# Shaping a nanobody against a helical face of a plasmid mobilization protein

A helical surface that mixes greasy side chains with polar amides poses two problems at once. A binder has to cover the nonpolar parts closely, and it has to offer hydrogen bonds to any polar groups it takes away from water. Here that surface belonged to a plasmid mobilization protein from Ruminococcus flavefaciens, and the binder was a 117-residue nanobody.

Target sequence: MNDYNYKYKHKKRAHTRDESERREKVTSLRSSETELKKIQKNAKDAGMSVNNYLNIVGANGRKALTPAIMVQIQNTINYACSMIELHEPDAVVTMQEGVNDLWQKLM

Starting nanobody: QVQLQESGGGLVQAGGSLRLSCAASGSISGLDQLGWYRQAPGKQRELVAVIMRGKPMYADSVKGRFTISRDNAKNTVYLQMDSLRPEDTAVYYCNAQKGYTVKDDYWGQGTQVTVSS

Computed backbone of the complex, before any changes:
């Protein structure tokens, strides 16, 4: 198991920054070698330090599909199916099977 | 064609409960999406709760307080609203949609829910 160590660093910002925005708190993270390599690659691809990347991703969390977005996605699929059904009803059946499989995986 | 009629709205004090009902003129067992929306004055209509492909889902603002359910034998969809807050005040609309035919999007006339502080 890889230990990810860091150095405590403070950068004093210009006086326009709110005190609560300073990164003065320290926490430790243990990562596997595989996890660390992925984290390092993702941070590099984003043009960020690992510290900055982890703070942004962790603080913002993962975007989840909201129920409203899921309904909108399904409505769009339904519209496409209704347009296809006039000439290719077998394709609609196949599409609905695939859509059902996707929702079972996502929900 | 399905016709939807909401009932059960009214005036209730904060912390109270209401159960909304949505009676359908046809079978609801063939409908893939059954849901409740609400619209407060001056705001856009928003999703409150939906049953999509048999799974109930809720807007974050009502999760844990509201419960959507259906009774296929009575062709009725329900919204149990508990721990009501003044910000839940709105007209509540029932909605149903067939699976792959988006043009069969059915709406009720709405029922007013008013939560006093």
């Amino acid at each position: 198991m890889n230990d990810y160590n860091y150095k405590y660093k403070h950068k004093k910002r210009a006086h326009t920054r709110d005190e609560s925005e300073r990164r003065e708190k320290v926490t430790s993270l243990r990562s596997s070698e595989t996890e660390l390599k992925k984290i390092q690659k993702n941070a590099k691809d984003a043009g960020m330090s690992v510290n900055n990347y982890l703070n942004i991703v962790g603080a913002n969390g993962r975007k989840a599909l909201t129920p409203a977005i899921m309904v909108q996605i399904q409505n769009t699929i339904n519209y496409a199916c209704s347009m296809i059904e006039l000439h290719e009803p077998d394709a609609v059946v196949t599409m609905q099977e695939g859509v059902n499989d996707l929702w079972q995986k996502l929900m | 064609q399905v016709q939807l009629q909401e009932s059960g709205g009214g005036l209730v004090q904060a912390g109270g409960s209401l159960r909304l009902s949505c009676a359908a003129s046809g079978s609801i067992s063939g409908l893939d999406q059954l849901g409740w929306y609400r619209q407060a004055p001056g705001k856009q209509r928003e999703l409150v709760a939906v049953i999509m492909r048999g799974k109930p889902m809720y807007a974050d603002s009502v999760k844990g307080r509201f419960t959507i359910s259906r009774d296929n034998a009575k062709n009725t969809v329900y919204l149990q609203m508990d721990s009501l807050r003044p910000e839940d005040t709105a007209v509540y609309y029932c909605n149903a949609q067939k699976g792959y035919t988006v043009k069969d999007d059915y709406w009720g006339q709405g029922t007013q829910v008013t939560v006093s502080s």

All structures and binding changes below were computed, and none was measured. Numbering runs sequentially along each chain and follows no antibody scheme. Each mutant was made from the incumbent, the best nanobody so far, and its replacements were kept only if it took over.

## 1. Met57→Trp

Met57, in the binder's CDR2, had no assignable contacts, because the starting design could not be placed reliably on the target. With Trp there, the binder was predicted to end up binding worse. Its placement was also uncertain, so no contacts explained the loss.

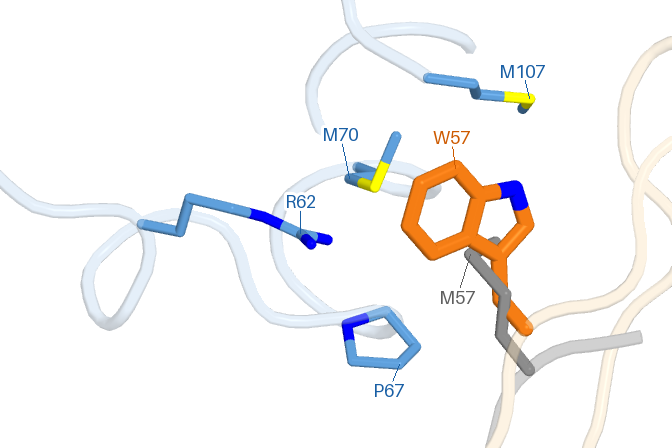
Met57→Trp near target Pro67, Met70 and Met107, with the old side chain gray, the new one orange and target residues blue. Throughout, dashed lines are the polar contacts of just the one model drawn; the text follows the consensus of the predictions, so the two can differ.

## 2. Met52→Tyr + Tyr100→Arg

Neither binder residue, Met52 in CDR2 or Tyr100 in CDR3, had known partners yet. The computed effect on binding was unfavorable. The mutant found no dependable docking either, and the two replacements could not be judged separately.

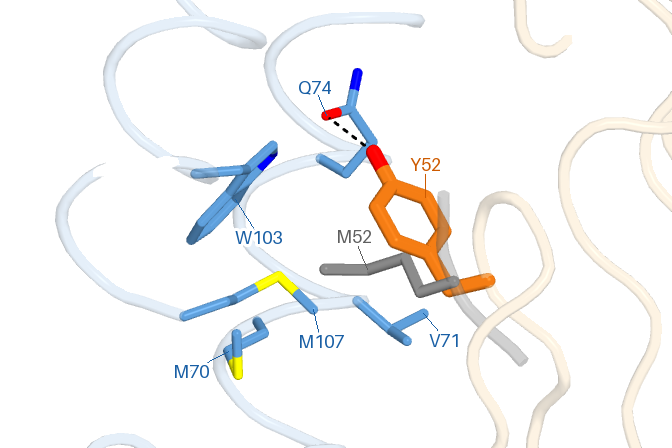
Met52→Tyr beside target Met70, Val71, Gln74 and Trp103.

## 3. Gln33→Met

The contacts of Gln33, in the binder's CDR1, were likewise unknown. Modeling suggested that the binder roughly retained its affinity. Swapping an amide for a thioether left the placement unresolved, and the starting design remained the incumbent.

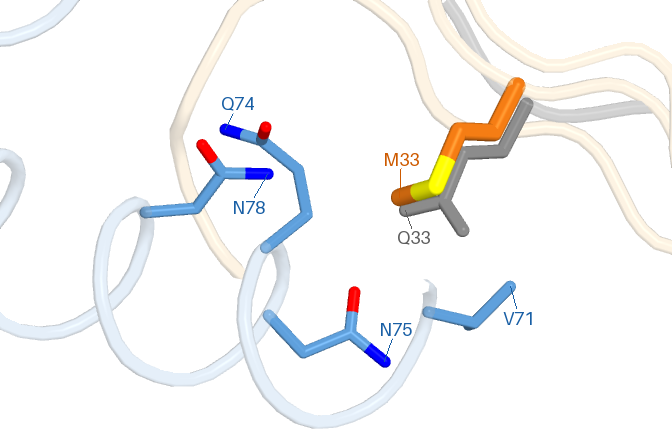
Gln33→Met near target Val71, Gln74, Asn75 and Asn78.

## 4. Tyr100→Asn + Val102→Thr

Both replacements fell in CDR3, at positions still without defined contacts. Predicted affinity rose, and this mutant became the incumbent.

A credible complex now appeared. Binder Asn100 hydrogen-bonded to target Gln74, made a backbone hydrogen bond with target Asn78, and rested against target Cys81 and Gln96. Binder Thr102 touched target Asn78 and bonded to target Ser82 through both backbone and side chain. Threonine keeps valine's branched shape while adding a hydroxyl, which plausibly suited a serine partner, but this comparison isolated neither replacement.

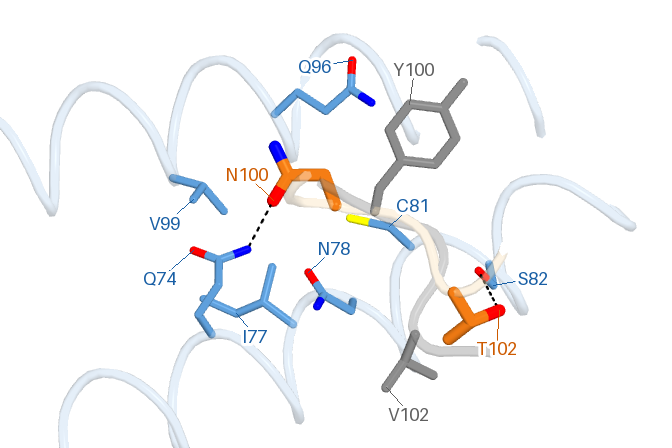
Tyr100→Asn + Val102→Thr with target Gln74, Asn78, Cys81, Ser82 and Gln96.

## 5. Met57→Val + Gly99→Ser

Binder Met57 lay across target Pro67, Met70 and Met107, while Gly99 in CDR3 grazed target Gln74 and Asn78. Modeled binding got worse.

Val57 reached only target Pro67, Ser99 added no real contact, and the binder's framework Leu47 left target Ala68. Valine was probably too short for the patch, though the serine may have contributed. Together with the earlier Trp result, this suggested a need for a long but slender side chain at 57.

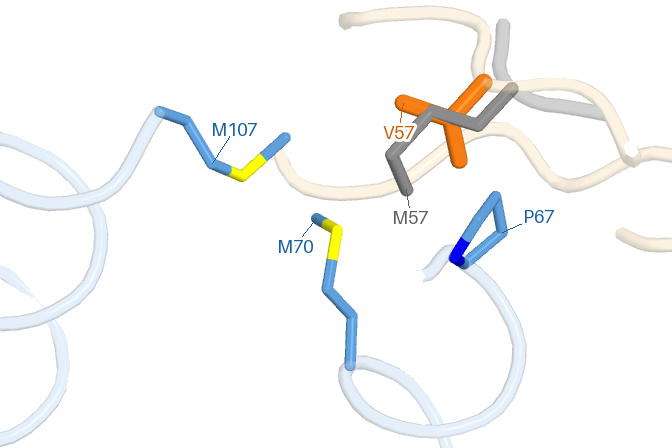
Met57→Val against target Pro67, Met70 and Met107.

## 6. Val50→Pro + Lys55→Arg

In CDR2, Val50 sat against target Val71 and Lys55 against target Met107. As for this pair, the binder was predicted to bind far worse, and it no longer docked convincingly. Proline removes a backbone NH and can distort a strand, which made it the likelier culprit, although arginine was never tested alone.

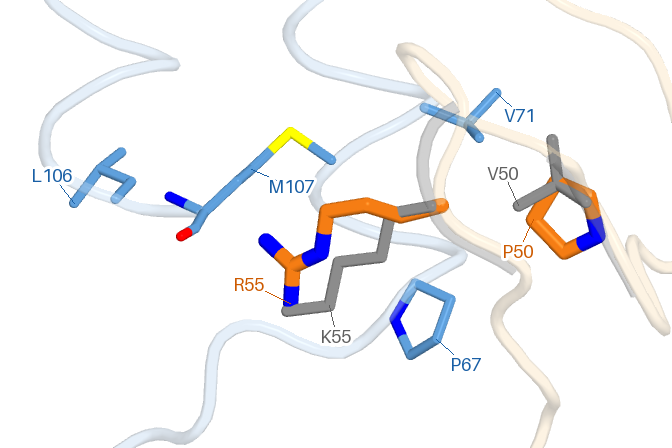
Val50→Pro + Lys55→Arg laid onto the earlier design's pose, near target Pro67, Val71, Leu106 and Met107.

## 7. Asn100→His

Binder Asn100 had bonded to target Gln74 and Asn78 and touched target Cys81 and Gln96. The predicted effect of histidine on binding was unfavorable.

The ring only brushed the surface, and binder Thr102 lost its bonds to target Ser82. New hydrogen bonds from binder Gln33 and Arg53 did not compensate. Histidine apparently seated poorly and disturbed its stretch of CDR3.

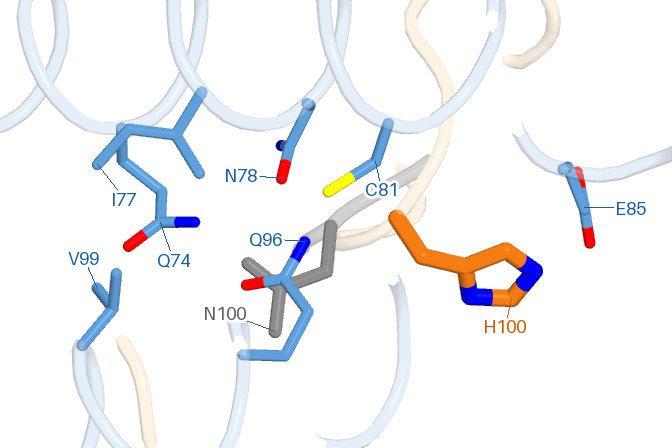
Asn100→His among target Gln74, Asn78, Cys81, Glu85 and Gln96.

## 8. Arg53→Ser

Arg53, in CDR2, hydrogen-bonded to the target's Asn100 and leaned on its Trp103. Modeling suggested that the binder lost affinity. No trustworthy placement remained, perhaps because serine offered too little hydrocarbon to cover the tryptophan.

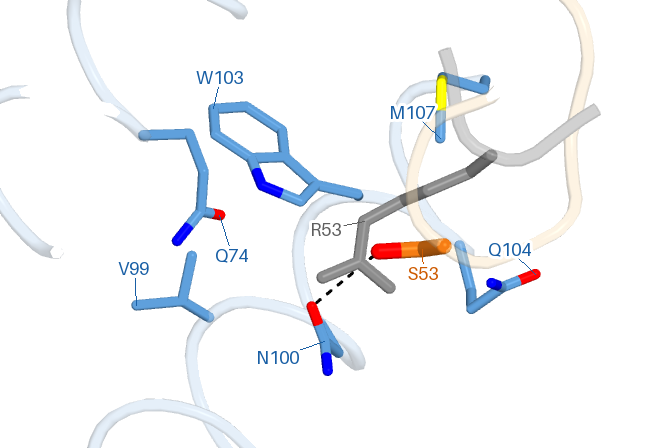
Arg53→Ser near target Asn100, Trp103, Gln104 and Met107.

## 9. Gly30→Ser + Met52→Ile

Gly30 in CDR1 made no lasting contact, whereas binder Met52 nestled among target Met70, Gln74, Trp103 and Met107. Predicted affinity fell sharply, and the docking became uncertain. Branched isoleucine may have fitted badly where methionine could bend, or losing glycine may have strained CDR1.

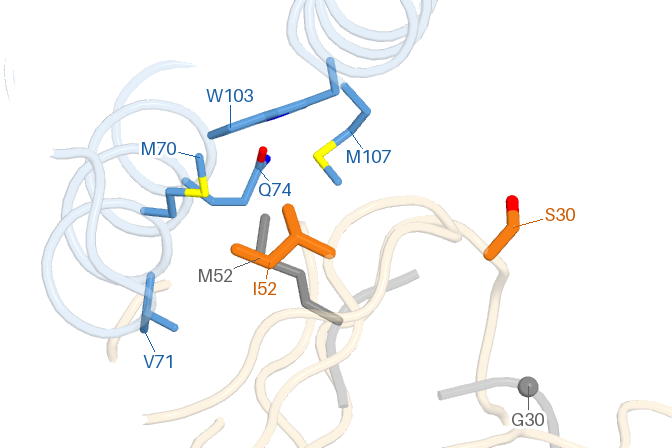
Gly30→Ser + Met52→Ile with target Met70, Gln74, Trp103 and Met107.

## 10. Gly99→Thr

Binder Gly99 only skimmed target Gln74 and Asn78. Modeled binding got better, making this the incumbent. Thr99 settled against target Gln74, probably filling space that glycine had left open, and its branching may also have steadied the loop. The smaller serine in mutant 5 had not made such close contact.

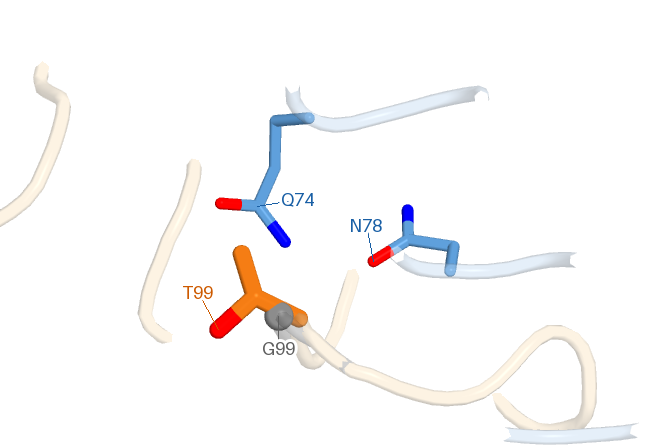
Gly99→Thr beside target Gln74 and Asn78.

## 11. Asn100→Lys

Binder Asn100 still bonded to target Gln74 and Asn78, next to target Cys81 and Gln96. With lysine, the binder was predicted to end up binding far worse. It could not be positioned reliably, possibly because a charged amine was costly to bury among mostly neutral residues.

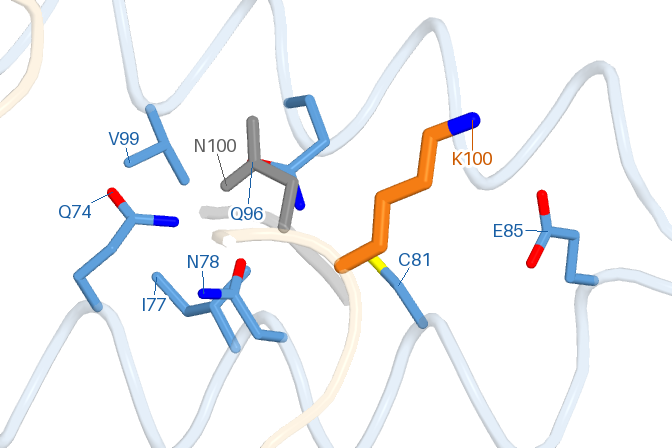
Asn100→Lys among target Gln74, Ile77, Asn78, Cys81 and Gln96.

## 12. Asn100→Tyr

This replacement exchanged the same asparagine, with the same contacts, for the starting residue. The computed verdict on binding was favorable, and the mutant took over as incumbent.

Tyr100 kept the backbone bond to target Asn78, spread over target Gln74, Ile77, Cys81, Gln96, Val99 and Asn100, and hydrogen-bonded to that last residue. Binder Arg53 gained a bond to target Gln104, and binder Lys55 one to the backbone of target Met107. A broad ring with a polar tip seemed to suit this mixed pocket. In hindsight, the gain in mutant 4 probably came from Thr102, although position 99 had changed in between.

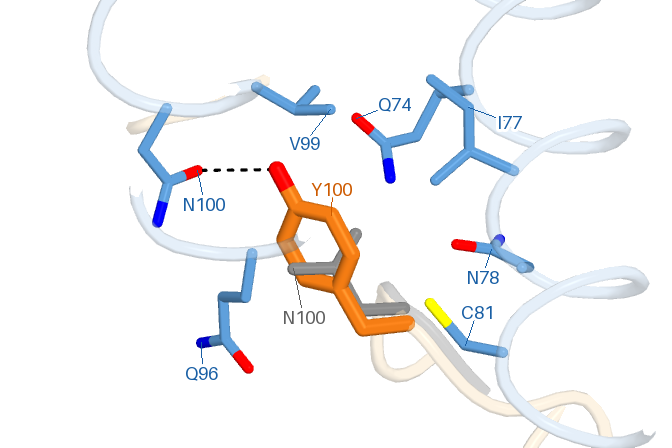
Asn100→Tyr with target Gln74, Ile77, Cys81, Gln96, Val99 and Asn100.

## 13. Tyr100→Ile + Lys103→Asn

Binder Tyr100 filled that pocket, while Lys103, also in CDR3, had no consistent partner. Modeling suggested a large loss of affinity, with no dependable complex. Isoleucine lacks tyrosine's reach and hydroxyl, which was a likely cause, though a share for the second replacement could not be excluded.

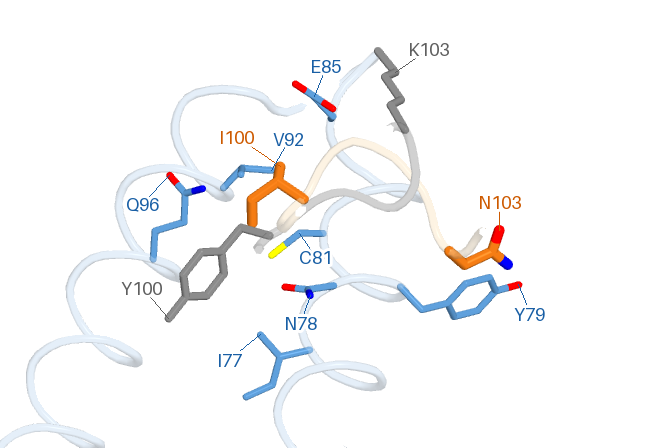
Tyr100→Ile + Lys103→Asn near target Ile77, Asn78, Cys81, Glu85 and Gln96.

## 14. Val50→Asn

Binder Val50 made a nonpolar contact with target Val71. With asparagine, predicted affinity fell steeply.

Asn50 still touched that valine, and binder Gln33 gained bonds to target Asn75 and Asn78. However, binder Arg53 and Gln97 lost theirs to target Gln104 and Asn75, respectively. The likely problem was an amide pressed against a hydrocarbon, giving up water without a hydrogen bond in return.

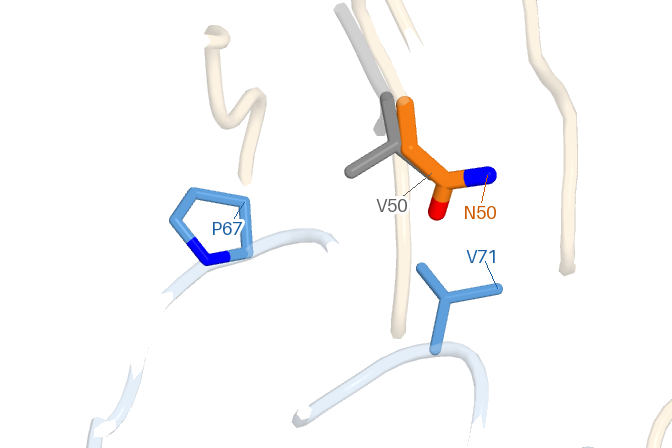
Val50→Asn facing target Pro67 and Val71.

## 15. Arg53→Val + Asp105→Asn

Binder Arg53 bonded to target Asn100 and Gln104 and lay against target Trp103, while Asp105 in CDR3 had no regular contact. Modeled binding got better, and both replacements were carried forward.

Val53 fitted against target Asn100, Trp103, Gln104 and Met107, and Asn105 remained unengaged. Binder Tyr100 gained a hydrogen bond to target Gln74, and binder Lys103 formed a salt bridge with target Glu85. Given serine's earlier result, nonpolar coverage at 53 may have mattered more than hydrogen bonding. Removing the charge at 105 might also have freed Lys103, so the credit stayed undivided.

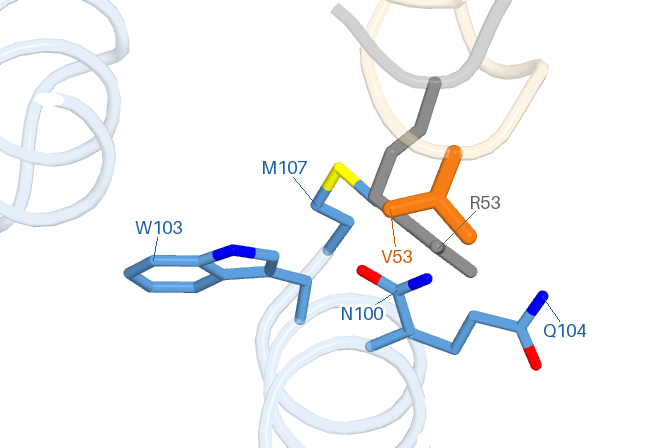
Arg53→Val against target Asn100, Trp103, Gln104 and Met107.

## 16. Met52→Ile + Lys55→Ile

Binder Met52 touched target Met70, Val71, Gln74 and Trp103, and binder Lys55 lay along target Met107, bonding to its backbone. This time the binder was predicted to bind worse.

Ile52 fell short of the tryptophan. Ile55 lost the backbone bond and took up target Trp103, Gln104 and Met107, exactly the residues that binder Val53 gave up. The added hydrocarbon apparently displaced a neighbor more than it extended the interface, though either replacement could have caused the loss.

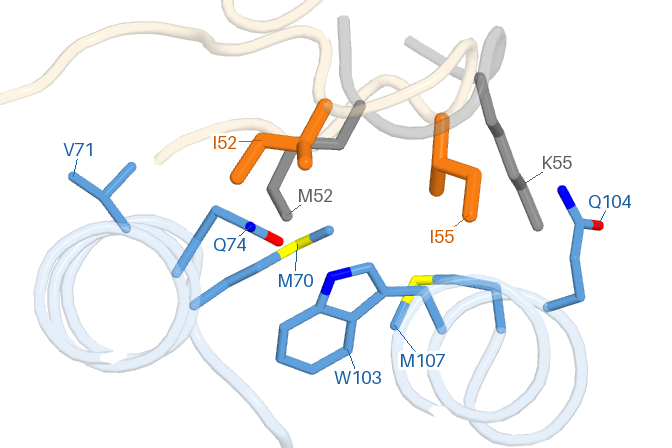
Met52→Ile + Lys55→Ile with target Met70, Val71, Trp103, Gln104 and Met107.

## 17. Tyr100→Glu

Binder Tyr100 now bonded to target Gln74, Asn78 and Asn100, and its pocket contacts extended to target Met95. The computed effect of glutamate was strongly unfavorable, and no reliable placement survived. Losing the ring while putting a charge into a partly greasy pocket probably carried a double cost.

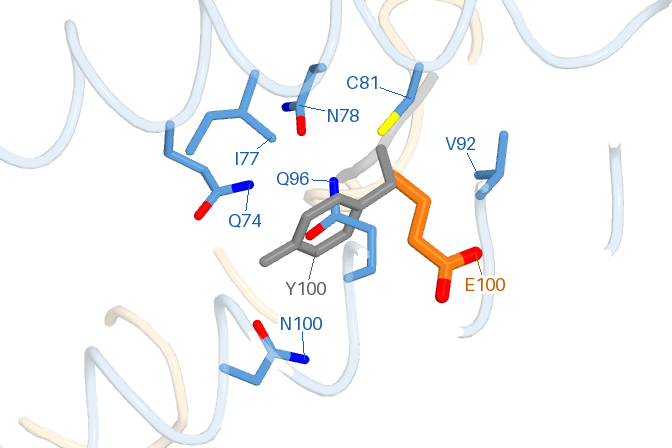
Tyr100→Glu among target Gln74, Ile77, Cys81, Gln96 and Asn100.

## 18. Gln33→Ile

Binder Gln33 made only glancing contact with target Val71, Gln74 and Asn75. Modeling suggested that the binder lost affinity. Ile33 pressed against target Gln74, but binder Val53 came away from target Asn100, Gln104 and Met107. A local gain seemed to have shifted CDR2 out of a better position.

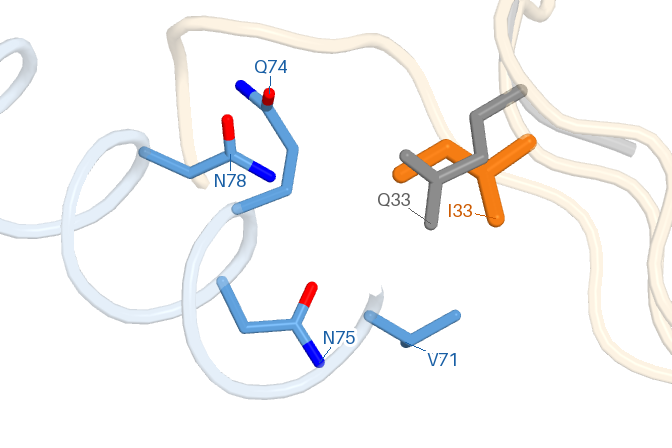
Gln33→Ile near target Val71, Gln74, Asn75 and Asn78.

## 19. Tyr100→Gln

Here a neutral amide replaced the binder's pocket-filling, hydrogen-bonded tyrosine. Predicted affinity fell a long way.

Gln100 kept the backbone bond to target Asn78 but otherwise touched only target Cys81 and Gln96, and the salt bridge to target Glu85 disappeared. Avoiding charge was apparently not enough without the ring's coverage and the hydroxyl's reach.

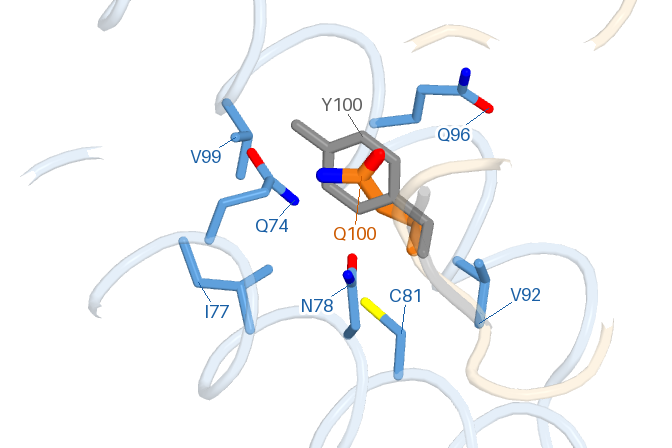
Tyr100→Gln with target Gln74, Ile77, Asn78, Cys81 and Gln96.

## The resulting design and the target's preferences

Mutant 15 was the best overall, with a confidently modeled interface and far better predicted binding than the start. Its net changes were Arg53→Val + Gly99→Thr + Val102→Thr + Asp105→Asn.

Final nanobody: QVQLQESGGGLVQAGGSLRLSCAASGSISGLDQLGWYRQAPGKQRELVAVIMVGKPMYADSVKGRFTISRDNAKNTVYLQMDSLRPEDTAVYYCNAQKTYTTKDNYWGQGTQVTVSS

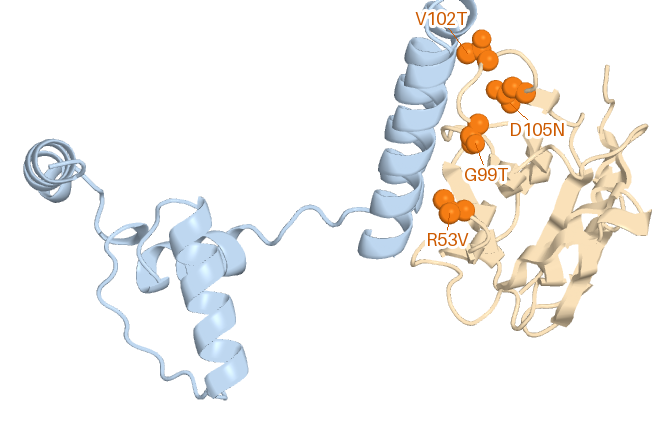
The whole final complex, with the target pale blue, the binder pale orange and side chains that differ from the start as orange spheres.

In CDR3, the predictions favored tyrosine at binder position 100, covering target Ile77, Cys81, Met95 and Val99 while bonding to nearby amides. Around it they favored binder Thr99 against target Gln74 and a small hydroxyl-bearing residue at 102 for target Ser82. Binder Gln97 and Lys103 added polar links to target Asn78 and Glu85, though neither was tested alone.

In CDR2, they favored closely fitted nonpolar side chains: valine at 50 for target Val71, valine at 53 for target Trp103, and flexible methionines at 52 and 57 around target Met70. Binder Leu47 covered target Pro67 and Ala68, and binder Lys55 held the backbone of target Met107. The evidence for positions 52 and 55 came only from paired replacements.

The predictions argued against charged or smaller residues at binder position 100, an amide or probably proline at 50, serine at 53, and extra hydrophobic contacts that cost a neighbor its own.